Q: Which surface of the target, a manganese transport transcriptional regulator from Euryarchaeota, does this nanobody cover?

Target: MDQNIYKLGQPKLFTDKMPKQDVEEYLEAILDIVNEKGLAKTTDIAQALGVSPSSVTEVIQRLNKNDLIFYEPYKGATLTEKGLKIANKIKRKHRLLEIFLGDYLKINSANIHKEACRMEHCISDEVTDALCKMMGGPSKCPCGKNIPKCDSDADCDICLRR

Starting nanobody: EVQLVESGGGLVQPGGSLRLSCVGSGRSLGLLDVGWYRQAPGQEPEFLARILRNGFTFYADSVKGRFTISRDLAKSTVYLQMDYLKPEDTAVYYCNALDYEDASVAWGQGTQVTVSS

Here is the predicted structure of the unmutated complex.
Amino acid sequence: MDQNIYKLGQPKLFTDKMPKQDVEEYLEAILDIVNEKGLAKTTDIAQALGVSPSSVTEVIQRLNKNDLIFYEPYKGATLTEKGLKIANKIKRKHRLLEIFLGDYLKINSANIHKEACRMEHCISDEVTDALCKMMGGPSKCPCGKNIPKCDSDADCDICLRR
Amino acid sequence: EVQLVESGGGLVQPGGSLRLSCVGSGRSLGLLDVGWYRQAPGQEPEFLARILRNGFTFYADSVKGRFTISRDLAKSTVYLQMDYLKPEDTAVYYCNALDYEDASVAWGQGTQVTVSS
Repeated sequence: MDQNIYKLGQPKLFTDKMPKQDVEEYLEAILDIVNEKGLAKTTDIAQALGVSPSSVTEVIQRLNKNDLIFYEPYKGATLTEKGLKIANKIKRKHRLLEIFLGDYLKINSANIHKEACRMEHCISDEVTDALCKMMGGPSKCPCGKNIPKCDSDADCDICLRR
Repeated sequence: EVQLVESGGGLVQPGGSLRLSCVGSGRSLGLLDVGWYRQAPGQEPEFLARILRNGFTFYADSVKGRFTISRDLAKSTVYLQMDYLKPEDTAVYYCNALDYEDASVAWGQGTQVTVSS
């Protein structure tokens, strides 16, 4: 597990012992597995993230303690409301970044997904919302998947028009 | 859009049982994850049990073995069967529903459960 020695204004949602990027990557993976299979087993998460099952168990226990997932050993995991909101925020950042990188920066299509993955953990909600406004409030990414609405601004004119 | 109404609360003696109902409208409960929580005065809500849209259930350790969540989709109702009740179970009980499609949450208004002799 890599440590990020450059700490950029981390949200208070994370514990002192878990990097923001690890929390976000786990919740995003859990959301994808839950959408596909209904429940995220430890082995599915380990395979999706390329880590050992023991590492997954440690993180999952901490996520459960922090009310980000519901988890029972030998059964699996699903998201709480708090966990789902974080996962959707990352998915929104990812999809908006793909549009920005592809349509505005003209990044090679083979690299867009990888670059979006690198950036999504580092940009703020403010930057994300500004990107969305600049790009005209797109509802779908280039891959055809829906871009989640802005959760933090219920009276956002762009989200209301969608 | 999803609206939830709890019922079935009341006064019960220690060791007794109650069954709470959470009746939903506006969207099929089979599309939602539905959970039960309780809140004593001055405390944060405590998670108790959850039934997922695919029928899987989760329980808090504090109530495992005593509480059972179930549902009847034809009646648009999720139940919480509470057995072997203790004075510590006294609280307002709430249900909520989480919709994965829009990440929205609806809460019921709550039903009072009092466990006292």

A: It covers a patch of strands, an adjoining loop and neighbouring helices. Binder CDR2 lies over the strands and loop, around target Phe70 and Leu39, while CDR3 meets the helices around Leu31 and Leu84. Numbering is sequential along each chain, with no antibody scheme. All structures and binding effects here are predictions, not experimental findings.

Q: For the R53K+Y100L mutant, which way does binding move?

A: Upward: predicted binding improves, and this becomes the template. In CDR2, Arg53 only grazes target Val34 and Asn35, and lysine finds no steady partner. In CDR3, Leu100 gives up tyrosine's hydrogen bonds to target Thr78 and the Leu79 backbone but sits against Leu31, Leu79 and Leu84. Leucine may suit that greasy patch, though neither edit is tested alone.

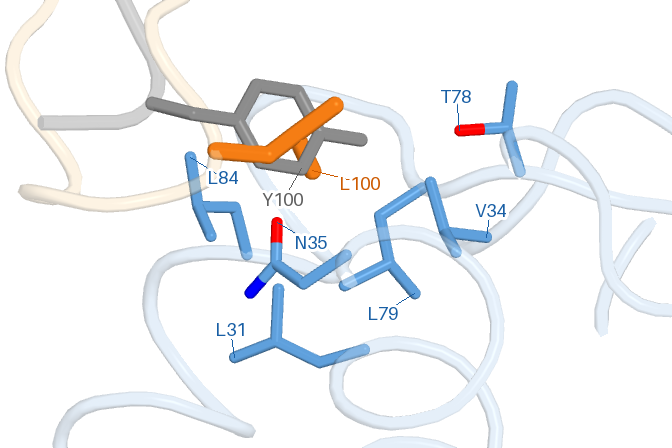
Y100L among target Leu31, Leu79 and Leu84, with the old side chain gray, the new one orange and target residues blue. Each close-up shows one of several predicted models, with close polar atoms joined by dashes; the text goes by what most predictions agree on, which may be fewer bonds.

Q: Weaker or stronger: the template with F56L?

A: Neither, by prediction, so the template stays. Phe56 in CDR2 rests on target Leu39, which the smaller leucine hardly reaches, and binder Leu52 loses touch with it too. These contacts appear dispensable here.

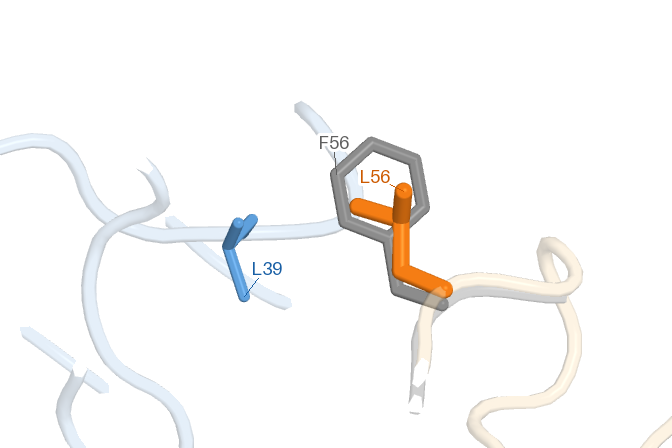
F56L beside target Leu39.

Q: Would I be glad or sorry to order A103H, binding-wise?

A: Probably sorry; predicted binding gets worse. Ala103 in CDR3 lies against target Leu84 and Asn88. Histidine hydrogen-bonds to Asn88 and reaches Leu31 and Pro148, but leaves Leu84. A small nonpolar group may fit here better than a polar ring.

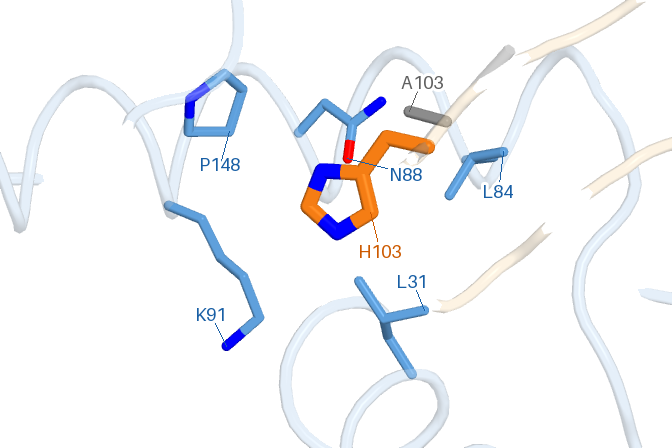
A103H with target Leu31, Leu84, Asn88 and Pro148.

Q: Suppose someone swaps in F58Q. Is that an upgrade?

A: No, a large predicted downgrade. Phe58 in CDR2 spans target Leu39, Phe70, Tyr71, Glu72 and Thr78. Glutamine retains only Phe70, and the backbone hydrogen bond from binder Thr57 to target Lys75 disappears. A flexible polar chain seems a poor substitute for the flat hydrophobic ring.

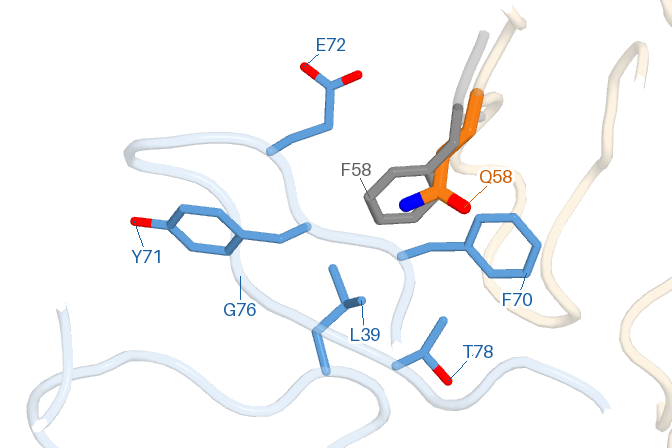
F58Q with target Leu39, Phe70, Tyr71 and Glu72.

Q: Does F58I+L98P improve binding?

A: No, it is predicted to make binding much worse. The mutant has no reliable bound arrangement, so its contacts are unknown. It removes both the Phe58 ring and CDR3's Leu98, which touches target Glu81 and Leu84, and proline also constrains the backbone. Either edit could be responsible.

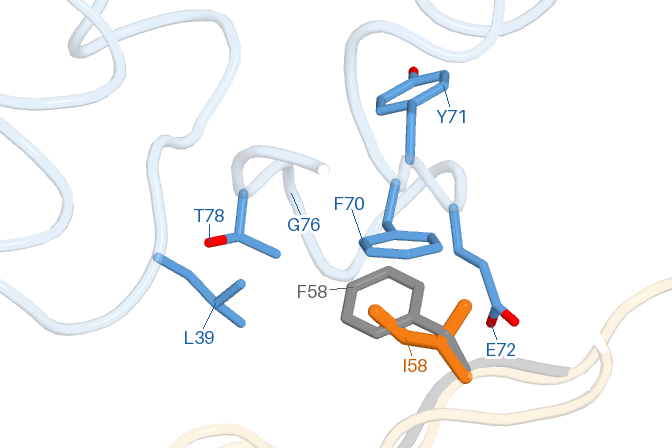
F58I laid onto the earlier design's pose, near target Leu39, Phe70 and Tyr71.

Q: How would you characterise the impact of R50T on the bound state?

A: The modelled bound state is stabilised, and R50T joins the template. Arginine and threonine at this CDR2 position both touch target Phe70, while binder Leu98 loses contact with Leu84. The contacts don't explain the gain; perhaps a short neutral side chain is easier to bury beside an aromatic ring than a long charged one.

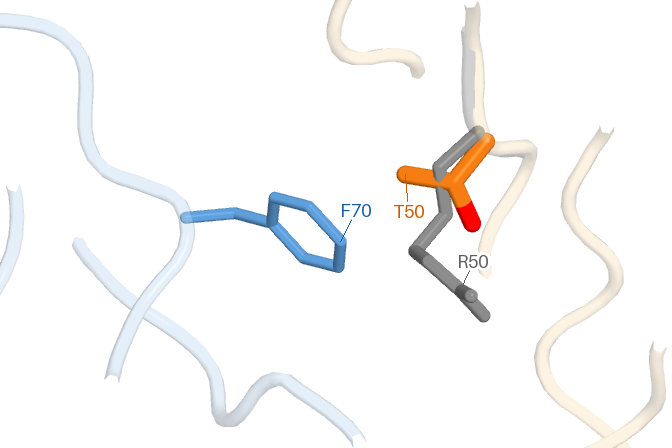
R50T beside target Phe70.

Q: In which direction does L98I+D99E take binding?

A: Downward: predicted binding deteriorates. In CDR3, position 98 still meets target Glu81, and position 99 still only brushes Leu84. However, binder Leu100 loses both its contact with target Leu31 and the backbone hydrogen bond to Asn35 that it has in the template. These conservative edits may together shift the loop.

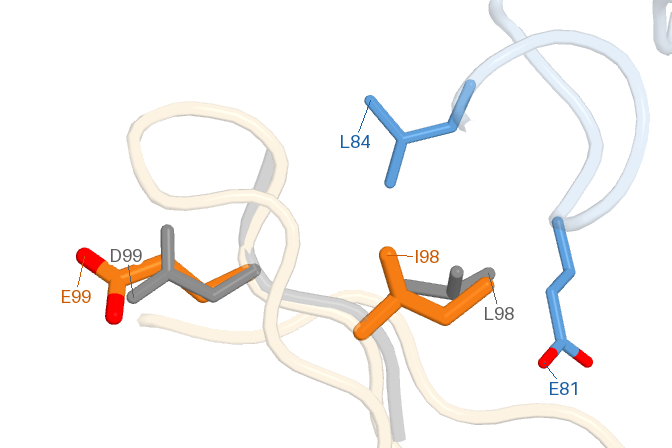
L98I+D99E near target Glu81 and Leu84.

Q: Is the binder stronger or weaker with D99M+V105K?

A: Much weaker, as modelled. Met99 stays marginal, like aspartate. Lys105, also in CDR3, keeps valine's contact with target Glu81 and adds a salt bridge, and binder Leu98 regains Leu84. But Leu100 again loses Leu31 and Asn35, and Ala103 loses Asn88. The new charge pair apparently cannot offset a less well seated loop.

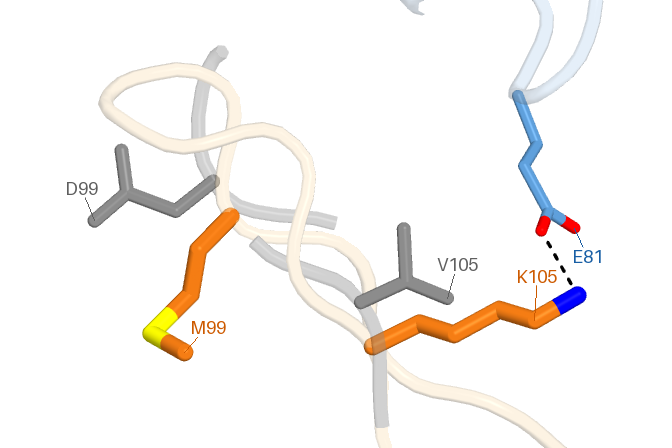
D99M+V105K with target Glu81.

Q: Is D99P worth ordering, for binding?

A: Probably not; predicted binding gets far worse, and no trustworthy complex emerges. Asp99 scarcely touches target Leu84, so its role may be to shape CDR3. Proline, with its restricted backbone and missing amide hydrogen, could disturb that shape.

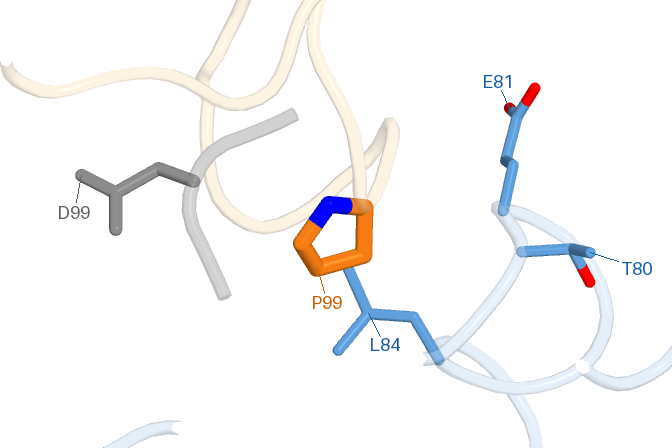
D99P laid onto the earlier design's pose, near target Thr80, Glu81 and Leu84.

Q: Would swapping in F58W be an upgrade?

A: No, a predicted downgrade. Tryptophan covers the same target residues as Phe58 in this template: Leu39, Phe70, Tyr71, Glu72 and Lys75. Binder Leu52 loses Leu39, suggesting that the larger ring crowds its neighbours without reaching anything new.

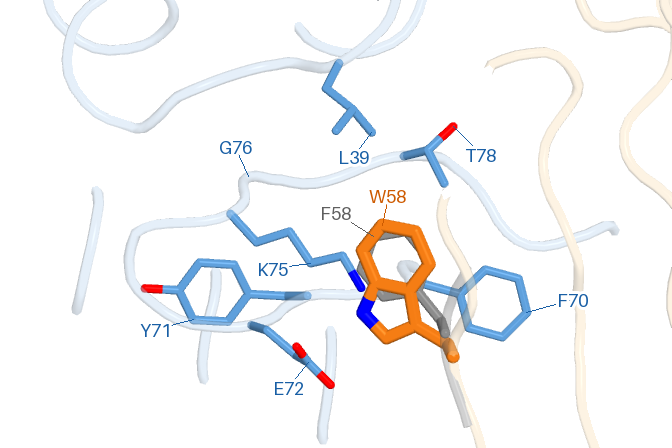
F58W with target Leu39, Phe70, Tyr71, Glu72 and Lys75.

Q: Does Y59R improve binding?

A: No, the prediction is roughly neutral, and the template is unchanged. Tyrosine and arginine at this CDR2 position both merely skim target Glu72. No salt bridge forms, so the added charge seems to go unused.

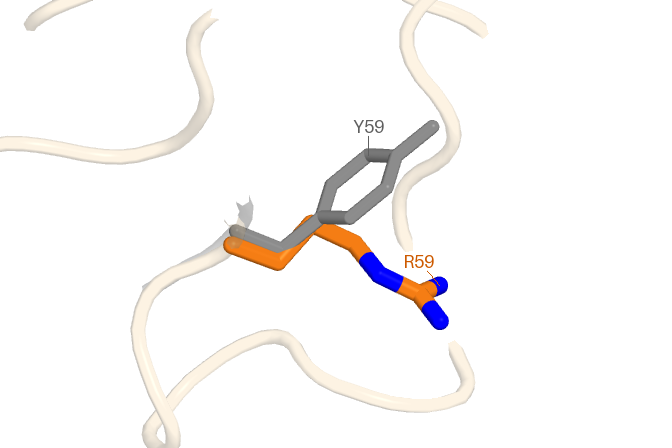
Y59R, with no target residue close enough to be drawn.

Q: What does F56Y+V105D do to the bound state?

A: It is destabilised in the prediction. Tyr56 preserves phenylalanine's contacts with target Leu39 and Lys75. Asp105 still touches target Glu81, but now sets one negative charge beside another. Repulsion is a plausible cause, although the edits aren't separated.

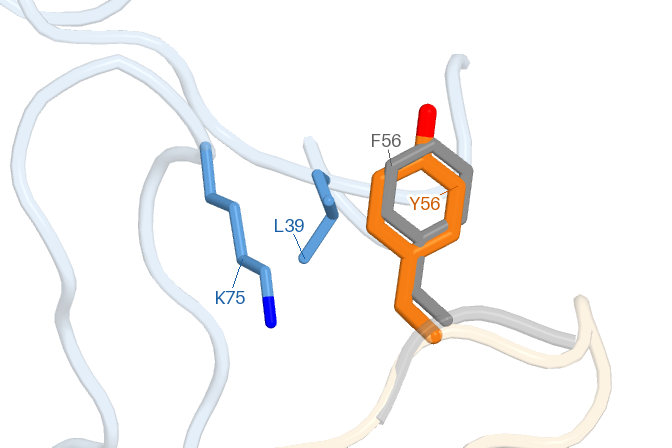
F56Y beside target Leu39 and Lys75.

Q: For the L52F mutant, which way does binding go?

A: Sharply downward, by prediction. Leu52 in CDR2 nestles against target Leu39 and Thr78. Phenylalanine keeps these and adds Phe70, but binder Phe58 loses Leu39 and Lys75, and framework Trp107 loses its hydrogen bond to target Glu81. The extra bulk probably intrudes on space that Phe58 needs.

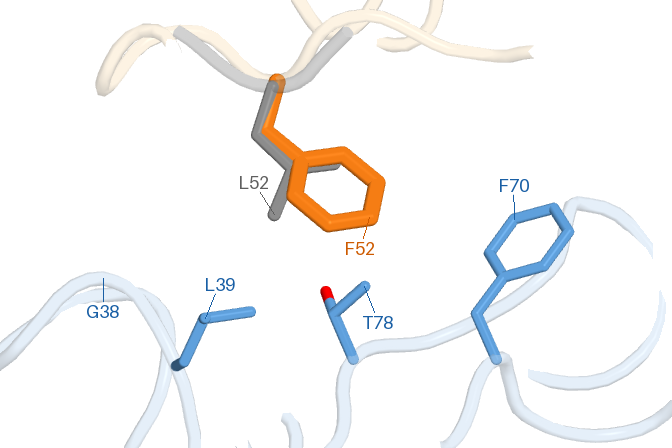
L52F with target Leu39, Phe70 and Thr78.

Q: Weaker or stronger with F58H?

A: Weaker, as computed. Histidine hydrogen-bonds to target Glu72, but of phenylalanine's broad packing only Phe70 remains. The hydrogen bonds from binder Thr57 to Lys75 and Trp107 to Glu81 also vanish. This smaller, more polar ring seems unable to fill the site.

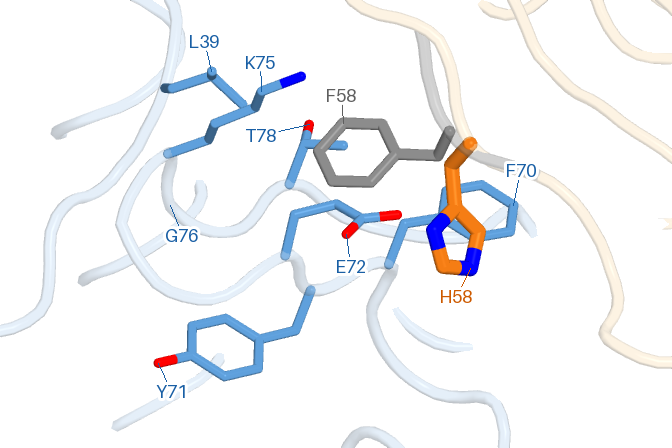
F58H with target Leu39, Phe70, Glu72 and Lys75.

Q: Would I be pleased or disappointed to order L100Y+V105I?

A: Probably disappointed; predicted binding gets much worse. Tyr100 keeps target Leu31, Val34 and Leu84 and restores the hydrogen bonds to Thr78 and Leu79, but lacks Leu100's backbone bond to Asn35. Ile105 touches Lys85 in place of Glu81. Binder Leu98 trades Glu81 for Leu84, Ala103 loses Leu84, and Leu52 loses Leu39. CDR3 seems to resettle unfavourably, through either edit or both.

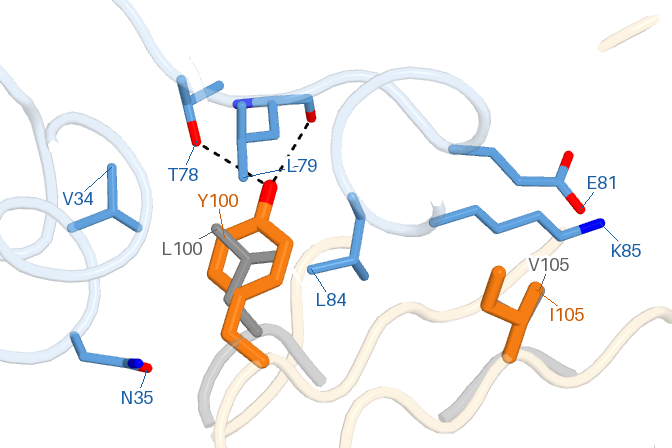
L100Y+V105I with target Val34, Thr78, Leu79, Glu81, Leu84 and Lys85.

Q: Which design is best overall?

A: The template carrying R50T+R53K+Y100L, which has a confidently modelled interface and is predicted to bind far better than the start.

Final nanobody: EVQLVESGGGLVQPGGSLRLSCVGSGRSLGLLDVGWYRQAPGQEPEFLATILKNGFTFYADSVKGRFTISRDLAKSTVYLQMDYLKPEDTAVYYCNALDLEDASVAWGQGTQVTVSS

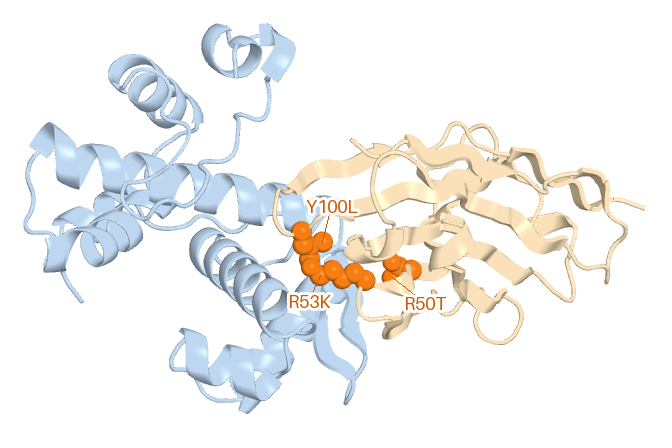
The final complex, with the target pale blue, the binder pale orange and side chains that differ from the start as orange spheres.

Q: What does this target want from a binder?

A: Over the strands and loop, the predictions favor a hydrophobic fit of the right size. Binder Phe58 is central and does better than glutamine, histidine or tryptophan. Beside it, they favor leucine over phenylalanine at 52 and threonine over arginine at 50, while 56 and 59 tolerate some change. Binder Phe47 against target Phe70, the Thr57 backbone bond to Lys75 and the Lys64 salt bridge to Glu72 complete this side.

Against the helices, they favor a small Ala103 and designs with Leu100 on target Leu31, Val34 and Leu84. Binder Leu98, Val105 and Trp107 surround target Glu81. Leu98, Leu100 and Val105 are only compared through paired edits, so their individual roles are less certain.

The predictions argue for keeping Asp99 and avoiding proline there, extra bulk at 52 or 58, and probably negative charge beside Glu81. They also caution against gaining a hydrogen bond or salt bridge at the cost of the surrounding fit.